# Minibinder variants against Integron from Microbulbifer

Target, Integron from Microbulbifer: MVTIKLQDGYYSRVNYLNNGKILLLGCLLASVNAYSDSQTCTGDVSTVEVAANGNIHASIKDSTGDTNFHSVGICRVTEDVGEFAVESCKAALTLLTTAHATGREVTLWFREDQFSSCTQSWGEVWSQGVYHLRLKEG

Starting minibinder: NKNYSADQREDMRRALEQLKIALRFLLEQDKKNEEEGAPQSEVAGIRMLIISLRENMAELEEILA

The predicted pose of the binder on its target:
């Protein structure tokens, strides 16, 4: 189901056929529903964990609770999982550890069509489209 | 000997850029620790991270060469 927010109206069920304007408007509204805030989660790194099987888990939380990851699985250093190759996962581990040591935030970037939420406990976010980890500079 | 996709190689380039930023932050923290007389355990921890980070960078640079 596509939910569209309009200033003056509501999206009603489109009847076949009486109006080419309705069809054109539907296409324009679909274009406006581009994905926005659900693709990133930013927060402080409170834990970084390496499991015996090579899983990298991290806890990432901001002060408002908009991001509240508890020990989520990001990638694996012993084999490729999700979008992170092993070598990229080692870099991610170093970035997470650096963020923790320096008190800086990180941002996780997710593929919009696989994203679940910025709040999870022990979820394996490598299956939810995580593809980039950014160390926040500011 | 491993073949990486174009997307994987681009991800590695972005990771390398992030490691360069992380190196700057760790070097700043190391200097701050020296100036403030931080405990030896904190000094050693930051310096171990710098070593690990440089090794990560070298690995990625070799792959991307």
């Amino acid at each position: 189901m596509v939910t569209i927010k309009l200033q003056d109206g509501y999206y009603s069920r489109v009847n076949y056929l009486n109006n080419g304007k309705i069809l054109l408007l539907g296409c324009l509204l679909a274009s406006v529903n581009a994905y926005s805030d659900s693709q990133t989660c930013t927060g402080d790194v409170s834990t970084v964990e390496v499991a015996a099987n090579g899983n990298i888990h991290a806890s990432i939380k901001d002060s408002t609770g908009d991001t509240n990851f508890h020990s989520v699985g990001i990638c694996r250093v012993t084999e490729d999982v999700g979008e992170f190759a092993v070598e990229s996962c080692k870099a991610a581990l170093t970035l997470l550890t650096t963020a923790h040591a320096t008190g800086r935030e990180v941002t996780l970037w997710f593929r919009e069509d696989q994203f679940s939420s910025c709040t999870q406990s022990w979820g394996e976010v490598w299956s939810q489209g995580v593809y980039h980890l950014r160390l926040k500079e500011g | 000997n491993k073949n990486y996709s174009a997307d994987q190689r681009e991800d590695m380039r972005r990771a390398l850029e992030q490691l360069k930023i992380a190196l700057r932050f760790l070097l700043e923290q190391d200097k701050k620790n020296e100036e403030e007389g931080a405990p030896q355990s904190e000094v050693a921890g930051i310096r171990m991270l710098i070593i690990s980070l440089r090794e990560n960078m070298a690995e990625l640079e070799e792959i991307l060469a």

All structures and binding changes described here are computational predictions, not experimental observations.

1. I21G removes the side chain of an isoleucine in the binder's first helix that rests against target E137. The variant is predicted to lose affinity, so the starting design remains the current lead. No reliable bound structure emerges. Glycine may cost both the packing and some helix stability, because it makes the backbone more flexible.

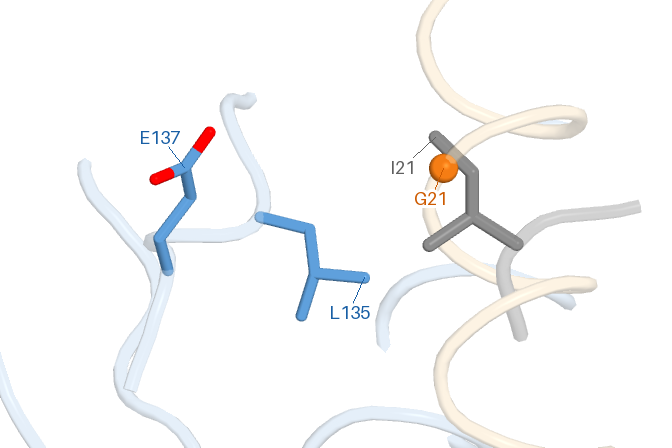
I21G beside target L135 and E137, with the old side chain in gray, the new one in orange and target residues in blue. Throughout, dashed lines are the polar contacts of just the one model drawn; some don't hold up in repeat predictions, and the text doesn't count them.

2. F25D replaces a first-helix phenylalanine that lies against target R104, L135 and E137. The swap hurts predicted binding badly, and the binder cannot be placed with confidence. Aspartate probably gives up the ring's nonpolar packing while bringing a negative charge close to target E137.

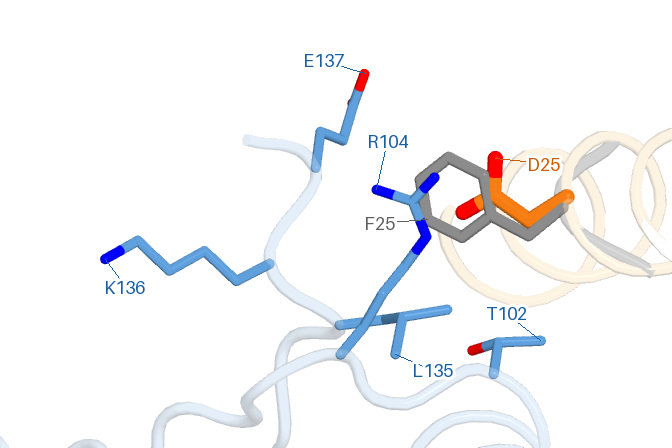
F25D, laid onto the earlier design's pose, with target T102, R104, L135, K136 and E137.

3. Y4N changes a tyrosine in the binder's N-terminal loop that both touches and hydrogen-bonds to target E87. The prediction places it far below the current lead. The bound arrangement is uncertain, but asparagine is plausibly too short to reproduce the tyrosine's hydrogen bond, and it has no ring for packing.

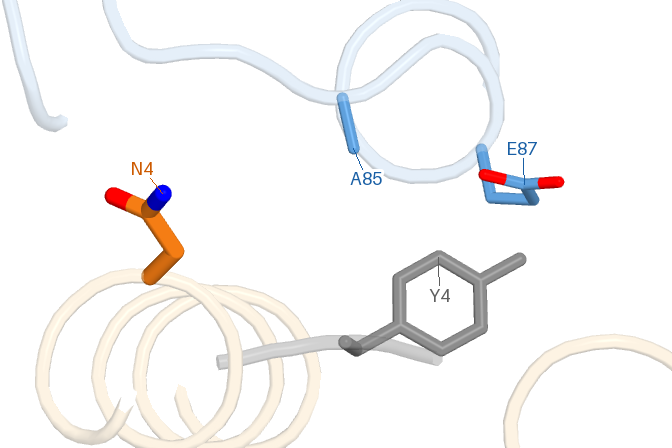
Y4N, superimposed on the earlier design's pose, with target A85 and E87.

4. K2R alters the same loop, at a lysine that forms a salt bridge with target D80. Versus the current lead, the variant is expected to bind about equally well, and it is not kept. Arginine makes the same bridge, which suggests that either positive side chain serves here.

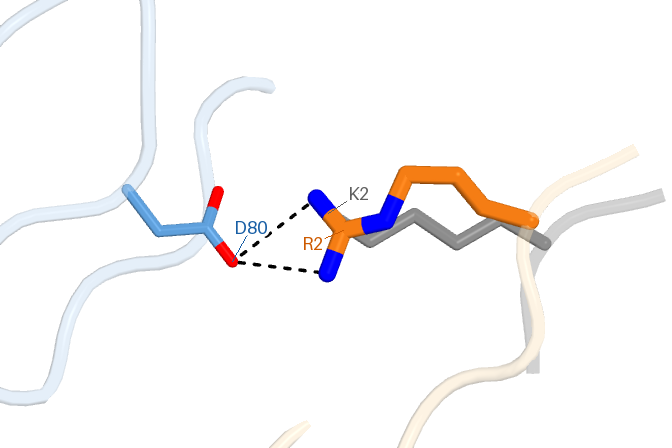
K2R next to target D80.

5. Y4A cuts the tyrosine that contacts target E87 back to a methyl group. Relative to the current lead, modelled binding deteriorates. There is again no dependable pose, though alanine can supply neither the ring nor its hydroxyl. Both swaps at this position point to the value of tyrosine; why asparagine costs more than alanine is unclear.

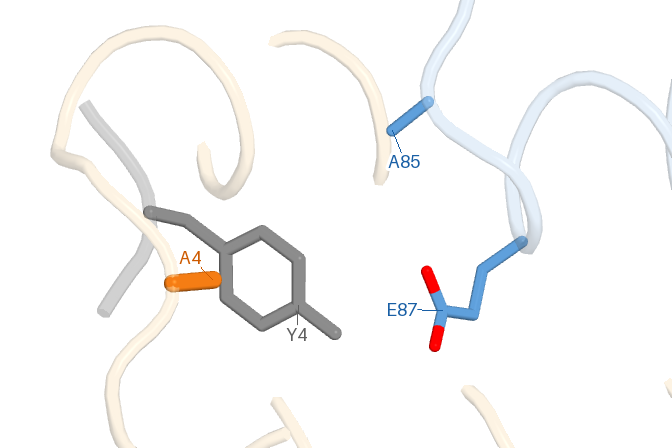
Y4A with target A85 and E87.

6. R24K exchanges a first-helix arginine that is salt-bridged to target E137. If we introduce it, predicted binding stays about steady, and the current lead is unchanged. Lysine makes no lasting contact with the target, so the bridge appears to contribute little, as is common for charge pairs exposed to water.

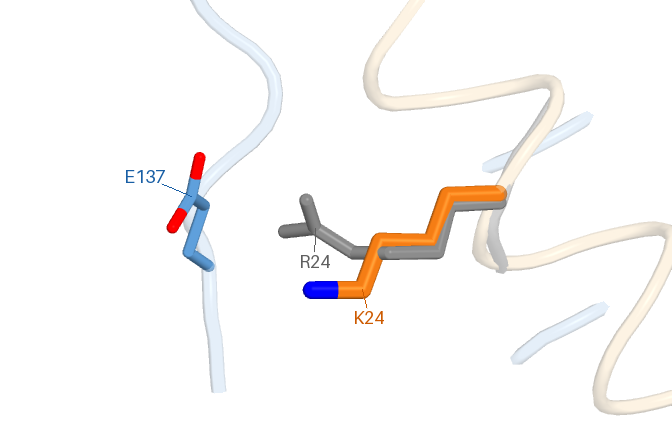
R24K and target E137.

7. D7R reverses the charge of an aspartate early in the first helix that has no stable contact with the target. The variant gains a great deal of predicted affinity and becomes the current lead. Arginine forms a salt bridge with target E83, although it also approaches the positive target R111. The new pairing, perhaps aided by removing an acid near an acidic target loop, seems to outweigh that repulsion.

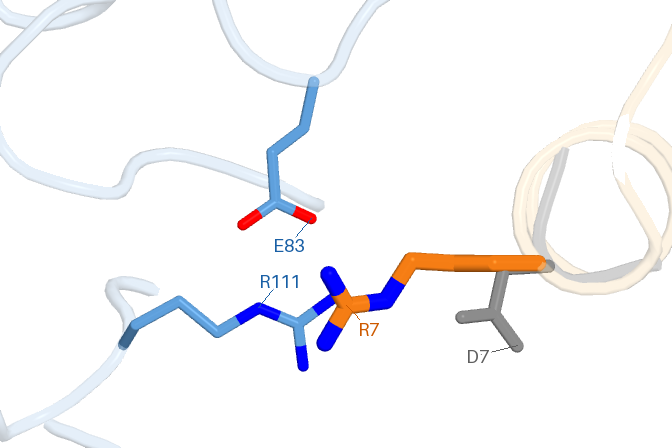
D7R with target E83 and R111.

8. D11M, one helical turn further on, replaces an aspartate that sits near the like charge of target E83. The swap helps computed binding and joins D7R in the current lead. Methionine settles against target Y131. It likely does two jobs, relieving the repulsion and offering a flexible nonpolar chain to an aromatic ring.

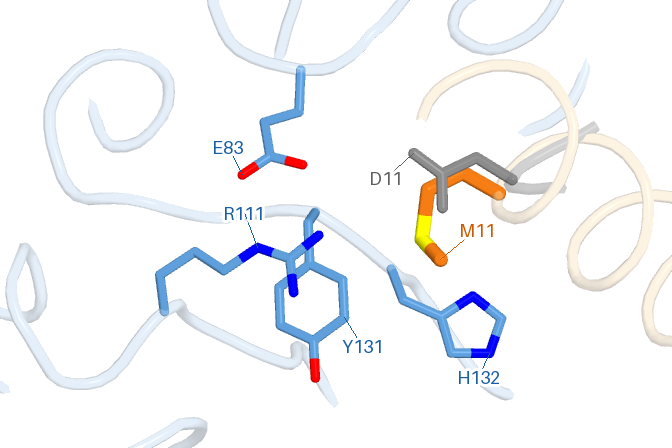
D11M among target E83, R111, Y131 and H132.

9. F25R puts a positive residue in place of the phenylalanine that meets target R104, L135 and E137. Modelling ranks it far below the current lead. Arginine lies along target E137 and forms a salt bridge with it, but loses the contact with L135 and brings its charge close to R104. Since both charges fare badly here, the site probably prefers a nonpolar side chain.

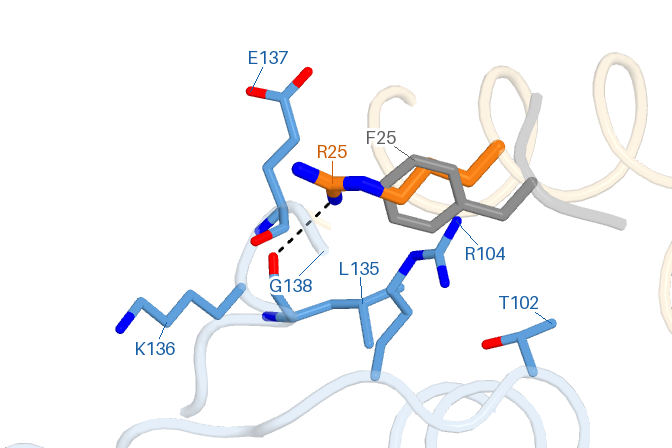
F25R with target T102, R104, L135, K136, E137 and G138.

10. N56E changes an asparagine in the binder's second helix that hydrogen-bonds to target T94. The variant is predicted to be about as good a binder as the current lead, so asparagine stays. Glutamate keeps the hydrogen bond and adds packing against target K90, while binder L60 loses touch with target E87. The gain and the loss may roughly cancel.

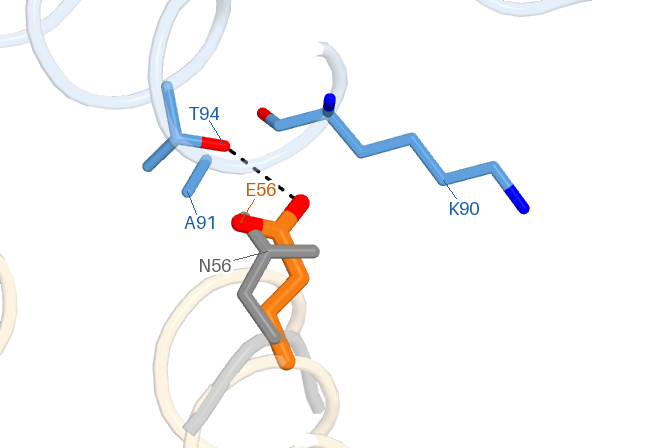
N56E beside target K90, A91 and T94.

11. L53R replaces a second-helix leucine that leans on target T94. Computed binding deteriorates sharply relative to the current lead. With no trustworthy complex to inspect, one possible reason is that a long, charged side chain cannot fit against the target helix while staying hydrated.

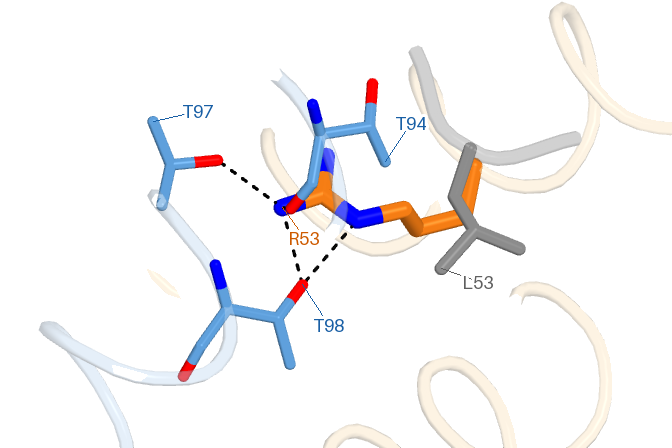
L53R with target T94, T97 and T98.

12. L19N puts a polar residue of similar size in place of a first-helix leucine nestled among target A91, T94 and L95. With this swap, we expect much looser binding. Asparagine still touches target A91 and hydrogen-bonds to its backbone and to T94, but no longer reaches L95. Elsewhere, binder N56 gains contact with target K90, and binder L53 parts from target T94. The new hydrogen bonds apparently cannot repay the lost hydrophobic packing and the cost of stripping water from an amide.

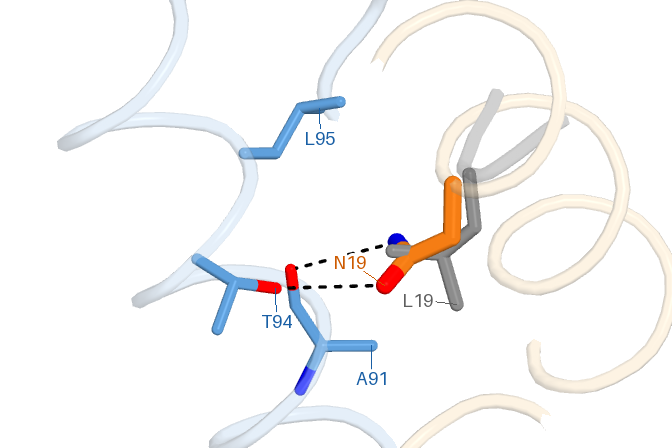
L19N among target A91, T94 and L95.

13. F25I trades the ring that contacts target R104, L135 and E137 for a smaller, branched side chain. The variant gains predicted affinity and is carried forward as the current lead. Isoleucine fits against target T102 and R104, although binder L19 loses its contact with target T94 and binder A22 its contact with target T98. Unlike aspartate and arginine, it keeps the position nonpolar, and its compact shape may suit the site better than a ring.

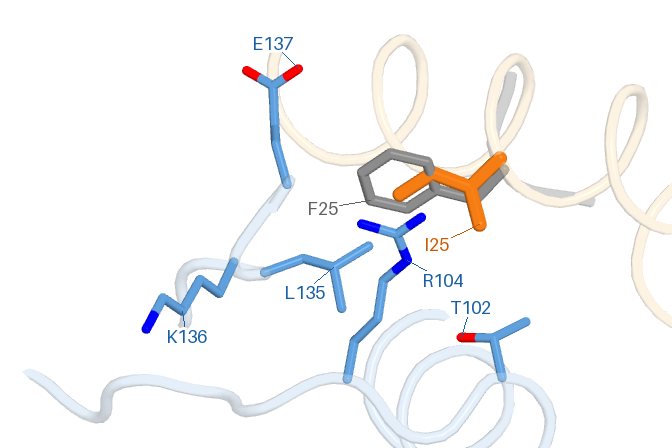
F25I with target T102, R104, L135, K136 and E137.

14. M12S shortens a first-helix methionine that only grazes target A85, E87 and S88. In the calculation, the swap hurts binding severely. Serine hydrogen-bonds to target S88, binder Y4 loses its packing against target A85, and binder E59 is no longer near the like charge of target E87. These mixed changes do not readily explain so large a drop. Methionine may fill space that supports the neighboring loop.

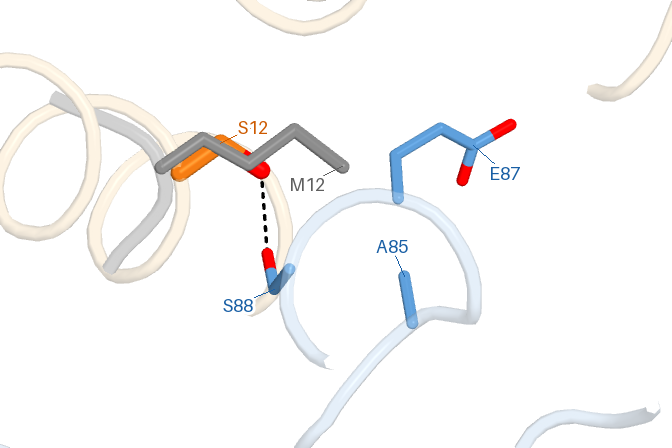
M12S beside target A85, E87 and S88.

15. L53A trims the second-helix leucine that rests on target T94. The prediction places it above the current lead, which it replaces. Alanine only brushes target T94, but binder M11 gains contacts with target E83, F84 and S88, while a salt bridge between binder E59 and target K90 disappears. Less bulk may let the binder seat more closely elsewhere, which would also fit the poor result for arginine here.

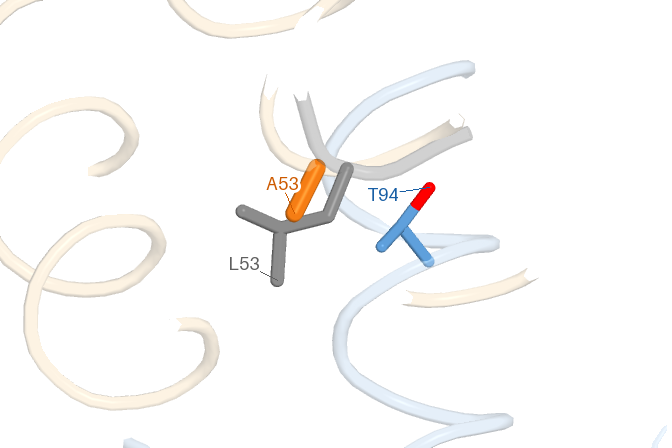
L53A next to target T94.

16. R14N replaces a first-helix arginine that lies across target Y131 and H132. Versus the current lead, the variant is modelled as a roughly equal binder and is not adopted. Asparagine retains only the contact with target H132, suggesting that neither the length nor the charge of arginine is essential.

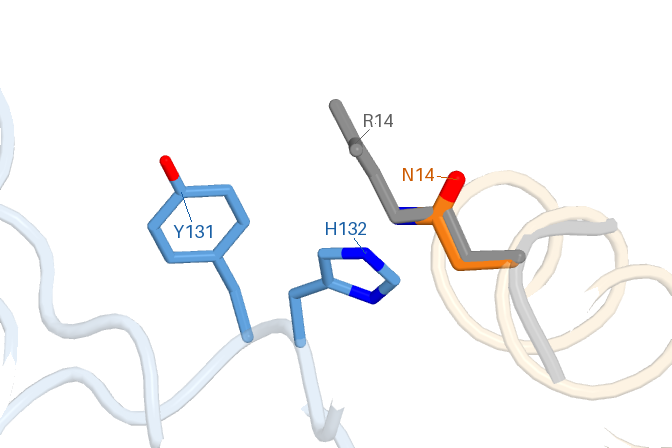
R14N with target Y131 and H132.

17. L60R changes a second-helix leucine that sits against target E87. Relative to the current lead, predicted binding falls steeply. Arginine still touches target E87 and hydrogen-bonds to its backbone, but forms no salt bridge. Binder S52 and N56 gain hydrogen bonds to target T94 and the A91 backbone respectively, while binder M11 loses target E83, F84 and S88. The binder may shift to accommodate arginine, giving up packing worth more than the new bonds.

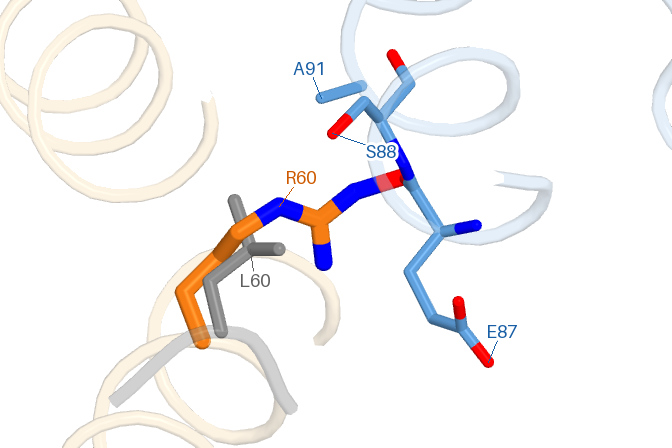
L60R beside target E87, S88 and A91.

18. I21P puts proline in place of the first-helix isoleucine that touches target E137. If we introduce it, computed binding holds about steady, and the current lead stands. Proline keeps the contact with target E137. It usually strains a helix, so the tolerance is surprising, but its ring may provide the packing and rigidity that glycine lacks.

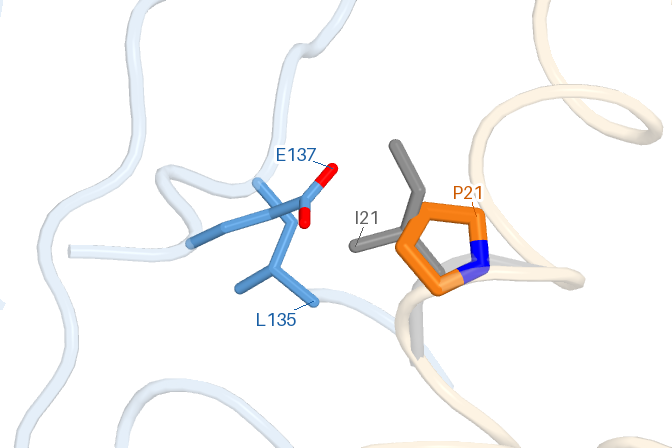
I21P with target L135 and E137.

The best design overall is design 15, which carries D7R/D11M/F25I/L53A. It is predicted to bind far better than the starting minibinder, and its interface is modelled with confidence.

Final sequence: NKNYSARQREMMRRALEQLKIALRILLEQDKKNEEEGAPQSEVAGIRMLIISARENMAELEEILA

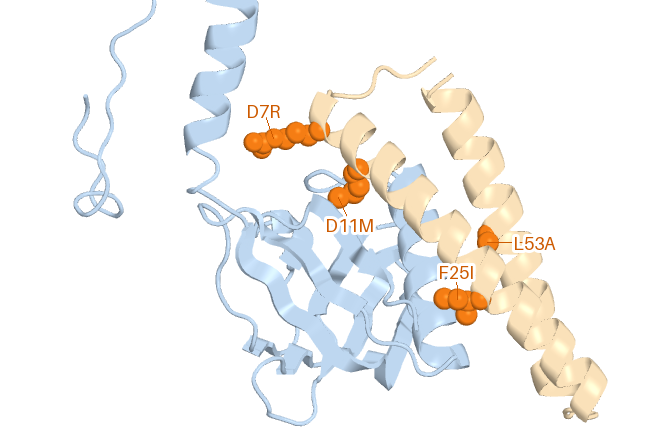
The final complex, with the target in pale blue, the binder in pale orange and the side chains that differ from the start as orange spheres.

Against this target, the predictions favor a run of nonpolar side chains along the binder's first helix. These are methionine at 11 against target Y131 and the E83/F84 loop, leucine at 19 against target A91, T94 and L95, and isoleucine at 25 against target T102, R104 and L135. Methionine at 12 is strongly preferred to serine despite its light contacts. Around target E87, the favored binder residues are tyrosine at 4 and leucine at 60, while position 53, facing target T94, does best with a small alanine.

Charge appears most useful near target E83, where the predictions favor arginine at binder position 7 and disfavor aspartate at 7 and 11. Binder positions 2, 14, 24 and 56 each tolerate the one alternative tried, and 21 accepts proline as well as isoleucine. The changes to avoid are glycine at 21, a short side chain at 4, either charge at 25, arginine at 53 or 60, and small polar residues at 12 or 19, even where they add a hydrogen bond or salt bridge.